Q: The target is adenylate kinase from Giardia intestinalis: MRIVHFLGVPGAGKSTVIGRFCQEYPLCASLYIGQIVREEIQRQTPLGQEMQLMLAQGNVLSGDAVIPILQQEIAHHEATGTAVLFVDGFPRSDDQARAYLLHFGSPTLTLCLSASDEVIAERLMTRQQSTTLRLDDTKDIIQRRIEKAREHVQPGLDVYIEHNCKVEIIDSSGYLDEVCSSVLKMLHKHKVL

The starting minibinder is: NYDENSPEGQFQRELKKFMKEFEKELKEIKKLMKKYGEDNPVLKKRLDKLFDKLEIKLDLYEN

Backbone model:
């Protein structure tokens, strides 16, 4: 099974692109780490309780907290015949990325969808059709959110680069079809598809 | 129009509650920054941690 990590801040287009490939290629699957973490917390397992405490304190999950979920999901997809697994929502720190490399080795490919803060902010403002916040407060909050998302995503990307993992940066400023075409080119280049 | 008793509906309720508390805390921090200065290191740390919590919550919901 080939594993692709999809990186980028909110508004970069990750879930839309992944959804399109999974619709078009039946042996492609997606793994949304946020969804699995929410399910673990809801079950109130010992691991879910530990996760809940970390998140409540305003901390990203440790690598050690996330690895058991990754092990279970990767094993499930291996057993069910998935050819390509797209991972979204991971890594969110250098600790998470180092833990991944220790337990799994390098991802087959890491794709980082990149756009300017202005483009990302405009996309997020467009999504915000109903809010209790004033427009000026909403714009400031969105800008600070983008900064925080970059702070959480960049350290894991840097770890993969330092370890000579295969990394491709894709401009996601264009239309969806253009971004998907660029992603498809990289998937072929790296023998993922 | 989410089912409030589904896992997704429960997270939507939790997100709405979190956003209300976030707005209250942000207003309080901004009020204190006007009084004690925007460069106050204690208030800057509170603001930074508040936005860490926001991004973690939204990332968990969206990914």
């Amino acid at each position: 099974m080939r594993i692709v990590h999809f990186l980028g801040v909110p508004g970069a287009g990750k879930s839309t692109v992944i959804g399109r490939f999974c619709q078009e290629y039946p042996l492609c699957a997606s793994l949304y780490i946020g969804q699995i973490v929410r399910e673990e917390i809801q079950r109130q397992t010992p691991l879910g309780q530990e996760m809940q405490l970390m998140l409540a304190q305003g901390n990203v999950l440790s690598g050690d907290a996330v690895i058991p979920i990754l092990q279970q999901e990767i094993a499930h997809h291996e057993a069910t015949g998935t050819a390509v697994l797209f991972v979204d929502g991971f890594p969110r720190s250098d600790d998470q990325a180092r833990a991944y490399l220790l337990h799994f080795g390098s991802p087959t490919l890491t794709l980082c969808l990149s756009a300017s803060d202005e483009v990302i902010a405009e996309r997020l403002m467009t999504r915000q059709q109903s809010t209790t916040l004033r427009l000026d407060d909403t714009k400031d909050i969105i800008q600070r959110r983008i900064e925080k998302a970059r702070e959480h995503v960049q350290p894991g990307l840097d770890v993969y680069i330092e370890h000579n993992c295969k990394v491709e940066i894709i401009d996601s400023s264009g239309y969806l079809d253009e971004v998907c075409s660029s992603v498809l080119k990289m998937l072929h280049k790296h023998k993922v598809l | 129009n989410y089912d409030e008793n589904s896992p997704e509906g429960q997270f939507q309720r939790e997100l709405k509650k979190f956003m209300k508390e976030f707005e209250k805390e942000l207003k309080e921090i901004k009020k204190l920054m006007k009084k004690y200065g925007e460069d106050n290191p204690v208030l800057k740390k509170r603001l930074d941690k508040l936005f860490d919590k926001l991004e973690i919550k939204l990332d968990l919901y969206e990914n």

A: All structures and binding effects here are computed estimates that only experiments could confirm.

Q: The first mutant swaps the binder's isoleucine 56 to valine. Is predicted binding stronger or weaker?

A: Stronger. In the binder's second helix, Ile56 touches the target's Leu55, Gly58, Asn59, Val60 and His152. Valine, one carbon smaller, gives up Asn59 and His152, while neighbouring binder residues reach the target's Gln57 and Gly58. Less bulk may let the helix settle against this loop. This mutant becomes the parent.

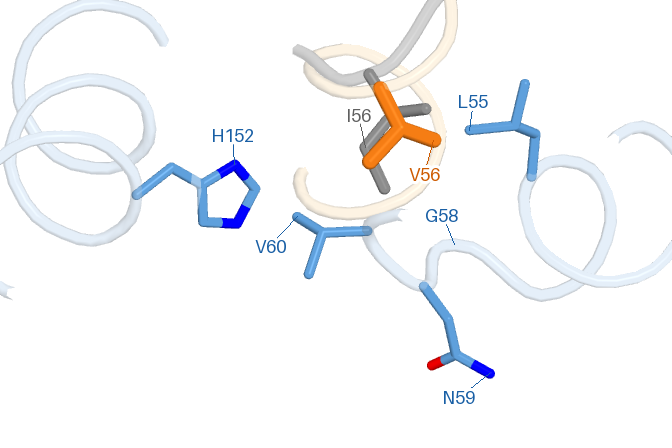
Isoleucine 56 to valine, with the old side chain gray, the new one orange, and target Leu55, Gly58, Asn59, Val60 and His152 blue. Each close-up shows one of several predicted models, with close polar atoms joined by dashes; the description keeps to bonds found in a majority of the models.

Q: Can the binder's leucine 60 to valine be regarded as beneficial?

A: No, it is predicted to be inconsequential. Near the second helix's end, either residue rests against the target's Val37, Arg38 and Leu55 and hydrogen-bonds to Arg38 through its backbone. The parent stays.

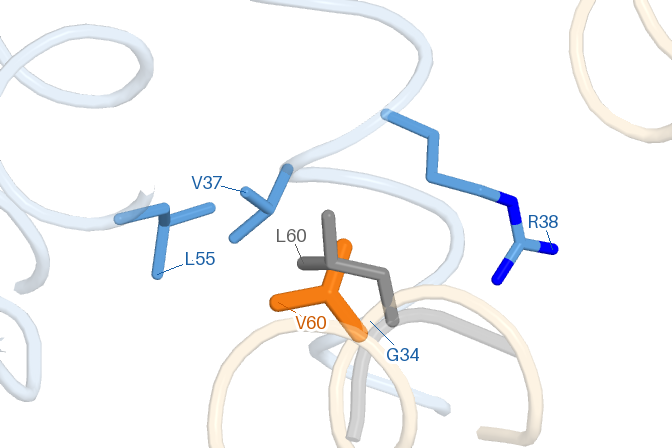
Leucine 60 to valine, beside target Gly34, Val37, Arg38 and Leu55.

Q: With aspartate 48 to leucine, does the binder become less sticky?

A: Yes, less sticky in the prediction. Asp48, in the second helix, forms a salt bridge with the target's Lys148, whereas leucine finds no lasting partner. That pairing apparently outweighs any repulsion from the target's nearby Glu151. Asp48 stays.

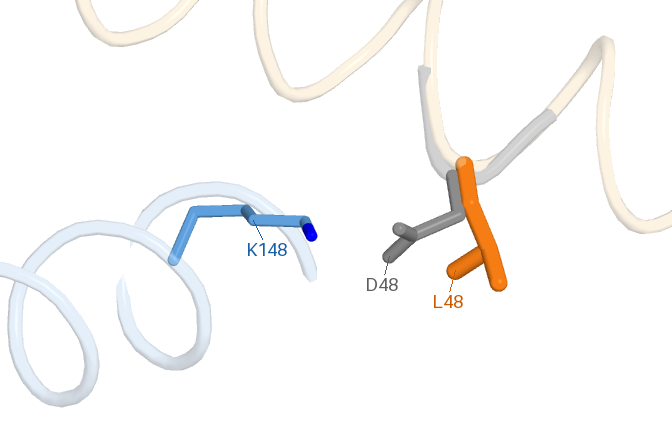
Aspartate 48 to leucine, beside target Lys148.

Q: Would the binder's leucine 47 to isoleucine be worth keeping?

A: Not especially; predicted binding barely changes. Both isomers only graze the target's Arg144 from the second helix, so the parent stands.

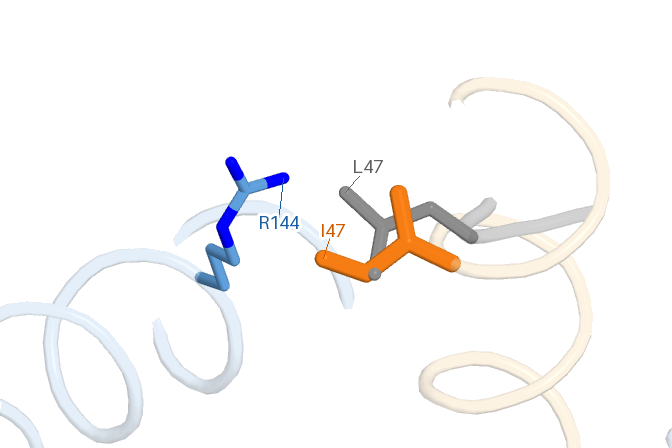
Leucine 47 to isoleucine, beside target Arg144.

Q: Choose one label for the binder's glutamine 10 to asparagine plus leucine 47 to tyrosine: beneficial, detrimental or neutral.

A: Neutral, as modelled. In the first helix, the shorter Asn10 loses glutamine's hydrogen bond to the target's Gln42, while Tyr47 makes fuller contact with the target's Arg144. The effects may cancel, or both may be small. Neither swap is kept.

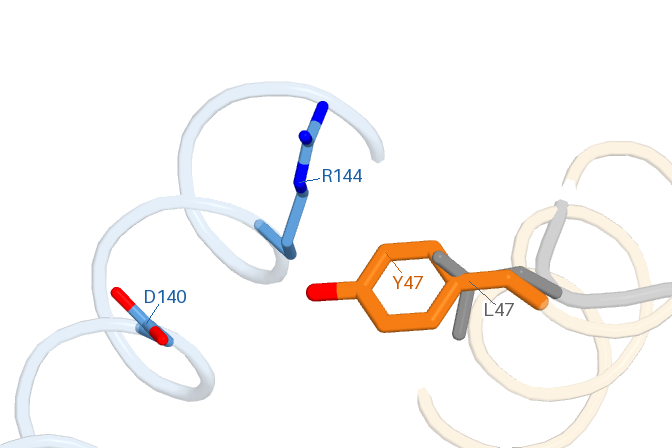
Leucine 47 to tyrosine, beside target Asp140 and Arg144.

Q: Is the binder's glutamate 62 to phenylalanine affinity-enhancing, affinity-reducing or affinity-neutral?

A: Strongly affinity-reducing, by prediction. In the binder's tail, Glu62 forms salt bridges with the target's Arg127 and Arg145. Phenylalanine cannot, and lies against the target's Leu55 and Val60 instead. The binder shifts, and its Glu8 loses a salt bridge to the target's Arg38. The acid seems to anchor the pose, and it stays.

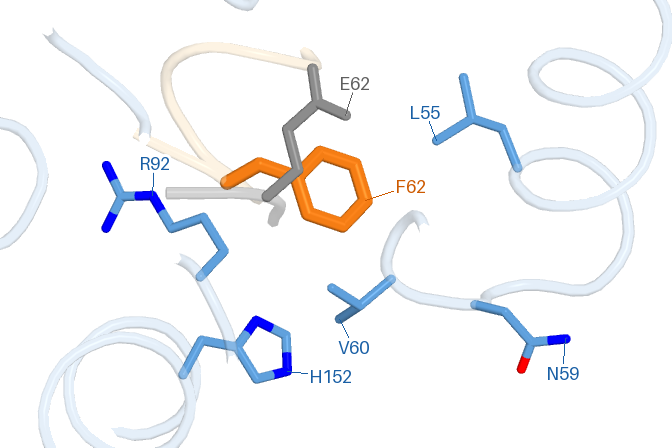
Glutamate 62 to phenylalanine, with the old binder laid onto the new pose, beside target Leu55, Asn59, Val60, Arg92 and His152.

Q: Does the binder's glutamate 55 to tyrosine with aspartate 59 to leucine give stronger or weaker binding?

A: Stronger, in the model. Both sit in the second helix. Tyr55 keeps glutamate's contacts with the target's Lys148, Ala149 and His152, reaches its Val60 and hydrogen-bonds to its Arg92. Leu59 gives up aspartate's salt bridge to Arg92 but still touches it, adding a backbone hydrogen bond to the target's Tyr32. This mutant alone cannot apportion the credit. Both swaps enter the parent.

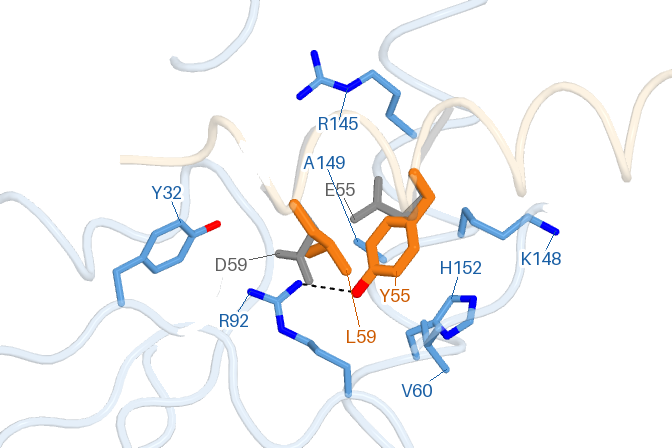
Glutamate 55 to tyrosine and aspartate 59 to leucine, beside target Tyr32, Val60, Arg92, Arg145, Lys148, Ala149 and His152.

Q: Is changing the binder's tyrosine 55 to glutamate, leaving Leu59 in place, beneficial?

A: No, it is predicted to be detrimental. The contact with the target's Val60 and the hydrogen bond to its Arg92 disappear. Tyrosine therefore contributes in its own right, probably because its ring spans the site and presents a hydroxyl at the far end. Tyr55 stays.

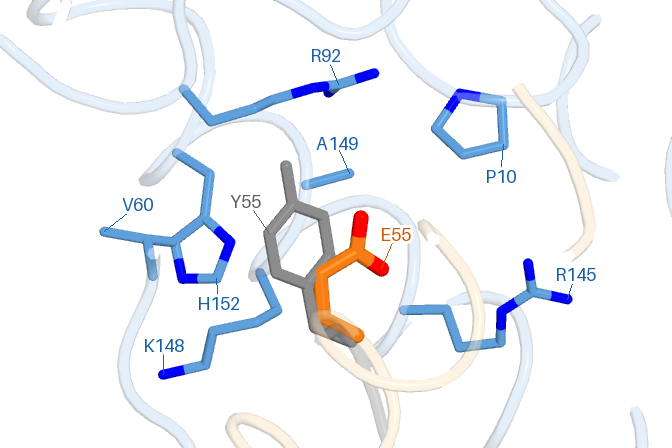
Tyrosine 55 to glutamate, beside target Pro10, Val60, Arg92, Arg145, Lys148, Ala149 and His152.

Q: Do lysine 27 to leucine and glutamate 62 to alanine make the binder less sticky?

A: Yes, far less sticky, as computed. In the first helix, Lys27 brushes the target's Leu133, while leucine makes no stable contact. Ala62 loses Glu62's backbone hydrogen bond to the target's Tyr32, and the salt bridge from binder Glu8 to target Arg38 breaks again. Losing Glu62 is a plausible cause, but the swaps are not separated. Both are dropped.

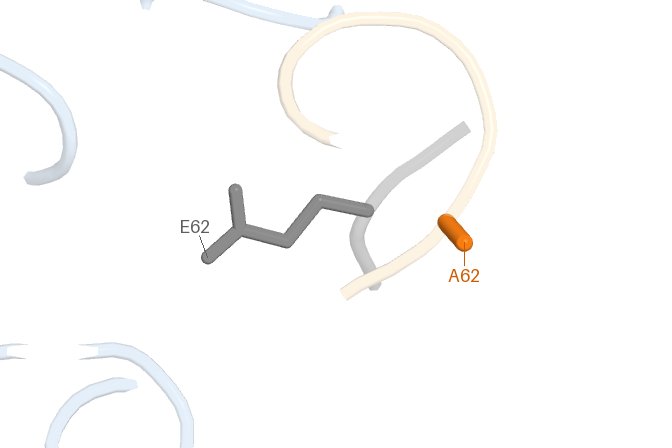
Glutamate 62 to alanine, with the old binder laid onto the new pose and no target residue close enough to draw.

Q: If the binder's leucine 26 to phenylalanine were adopted, would it be worth keeping?

A: Yes, predicted binding improves. From the first helix, Leu26 touches only the target's Ile141; the ring also reaches Asp137 and Asp140. Broader coverage of this target helix seems to outweigh a lost salt bridge between binder Lys30 and Asp137. Phe26 joins the parent.

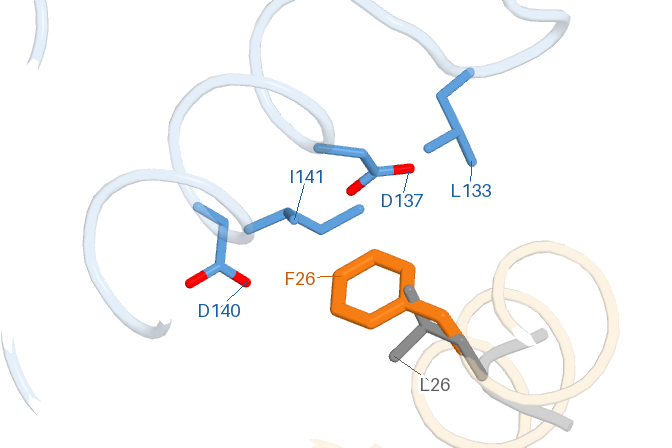
Leucine 26 to phenylalanine, beside target Leu133, Asp137, Asp140 and Ile141.

Q: Which label fits the binder's phenylalanine 26 to valine with leucine 47 to aspartate: beneficial, detrimental or neutral?

A: Detrimental, the prediction says. Val26 retains only the target's Ile141, while Asp47 turns leucine's contact with the target's Arg144 into a salt bridge. The new charge pair may not repay the lost ring, though neither swap is isolated. The parent stands.

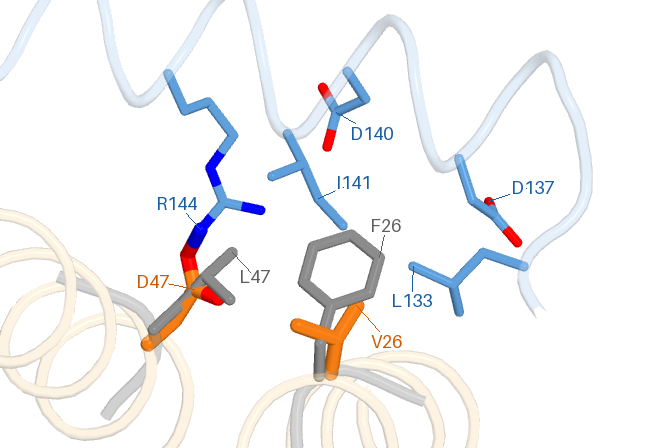
Phenylalanine 26 to valine and leucine 47 to aspartate, beside target Leu133, Asp137, Asp140, Ile141 and Arg144.

Q: How would you categorise the effect on affinity of glutamate 62 to phenylalanine in the current parent?

A: Sharply affinity-reducing, as predicted. Here the binder's Glu62 has a salt bridge to the target's Arg145 and a backbone hydrogen bond to its Tyr32. The mutant has no reliable pose, so its contacts cannot be described. Glu62 stays.

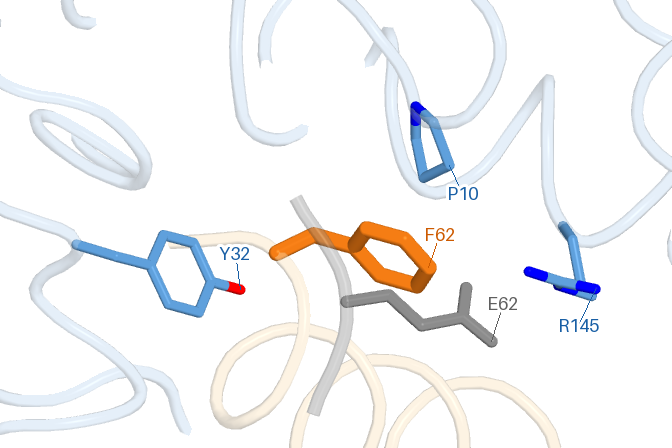
Glutamate 62 to phenylalanine, with the mutant laid onto the parent's pose, beside target Pro10, Tyr32 and Arg145.

Q: And the binder's leucine 60 to valine in this parent: stronger or weaker?

A: Neither; predicted binding is about equal. Valine again preserves the contacts with the target's Val37, Arg38 and Leu55, suggesting that either aliphatic side chain suffices. Leu60 remains.

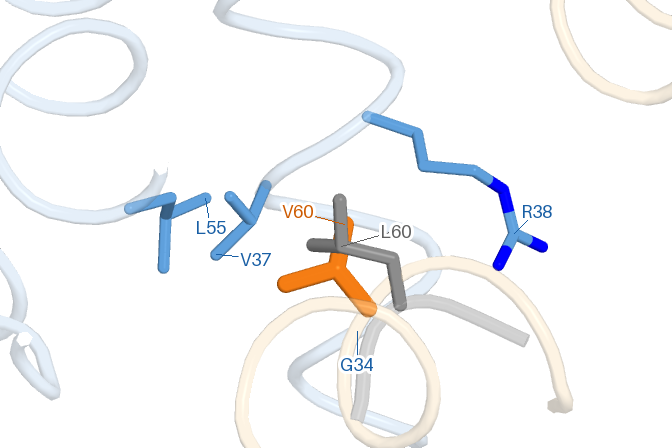
Leucine 60 to valine, beside target Gly34, Val37, Arg38 and Leu55.

Q: Can the binder's leucine 54 to tryptophan be considered beneficial?

A: No, it is detrimental in the model. Leu54, in the second helix, lies against the target's Arg145, and tryptophan adds its Ile141. However, binder Phe51 loses target Arg145, and binder Phe26 loses target Asp140. The large ring may crowd its neighbours. Leu54 stays.

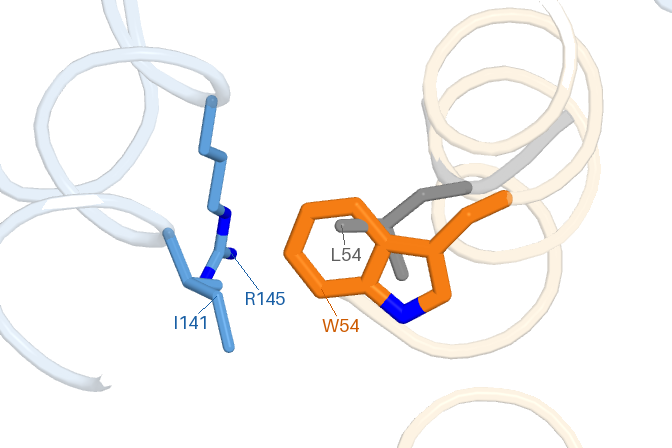
Leucine 54 to tryptophan, beside target Ile141 and Arg145.

Q: With valine 56 to serine, does the binder become less sticky?

A: No, it is predicted to be about equally sticky. Serine loses the target's Val60 but still touches its Leu55 and Gly58, and hydrogen-bonds to the backbone of its Gly58 and Asn59. Polar bonds apparently replace the lost nonpolar contact. Val56 is retained.

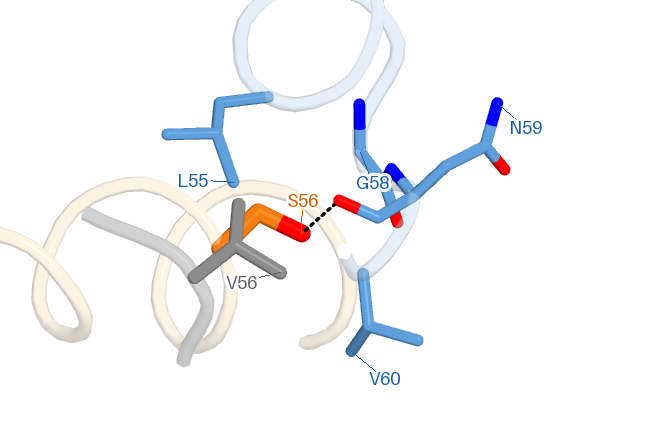
Valine 56 to serine, beside target Leu55, Gly58, Asn59 and Val60.

Q: Which design is best overall?

A: The parent carrying Phe26, Tyr55, Val56 and Leu59, which is predicted to bind far better than the start: NYDENSPEGQFQRELKKFMKEFEKEFKEIKKLMKKYGEDNPVLKKRLDKLFDKLYVKLLLYEN

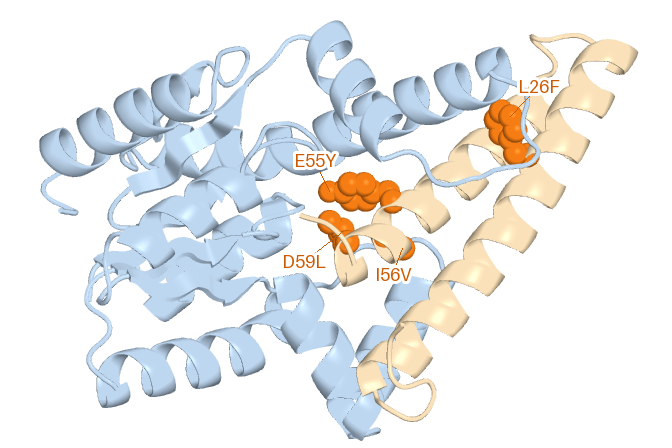
The final complex, with the target pale blue, the binder pale orange and the side chains that differ from the start as orange spheres.

Q: What does this target want from a binder?

A: The predictions favor aromatic rings at two binder positions: phenylalanine at 26, covering the target's Asp137, Asp140 and Ile141, and tyrosine at 55, reaching its Val60 and Arg92. They also favor acids at two: Glu62 facing the target's Arg145, and Asp48 facing its Lys148.

Binder position 56 suits a small residue, valine or serine, against the target loop around Gly58. Position 60 accepts leucine or valine, and 47 leucine or isoleucine. Leu59 is carried along without proof of its own benefit.

The predictions argue against leucine at 48, tryptophan at 54 and, above all, replacing Glu62 with a nonpolar residue, since every mutant that does so fares far worse.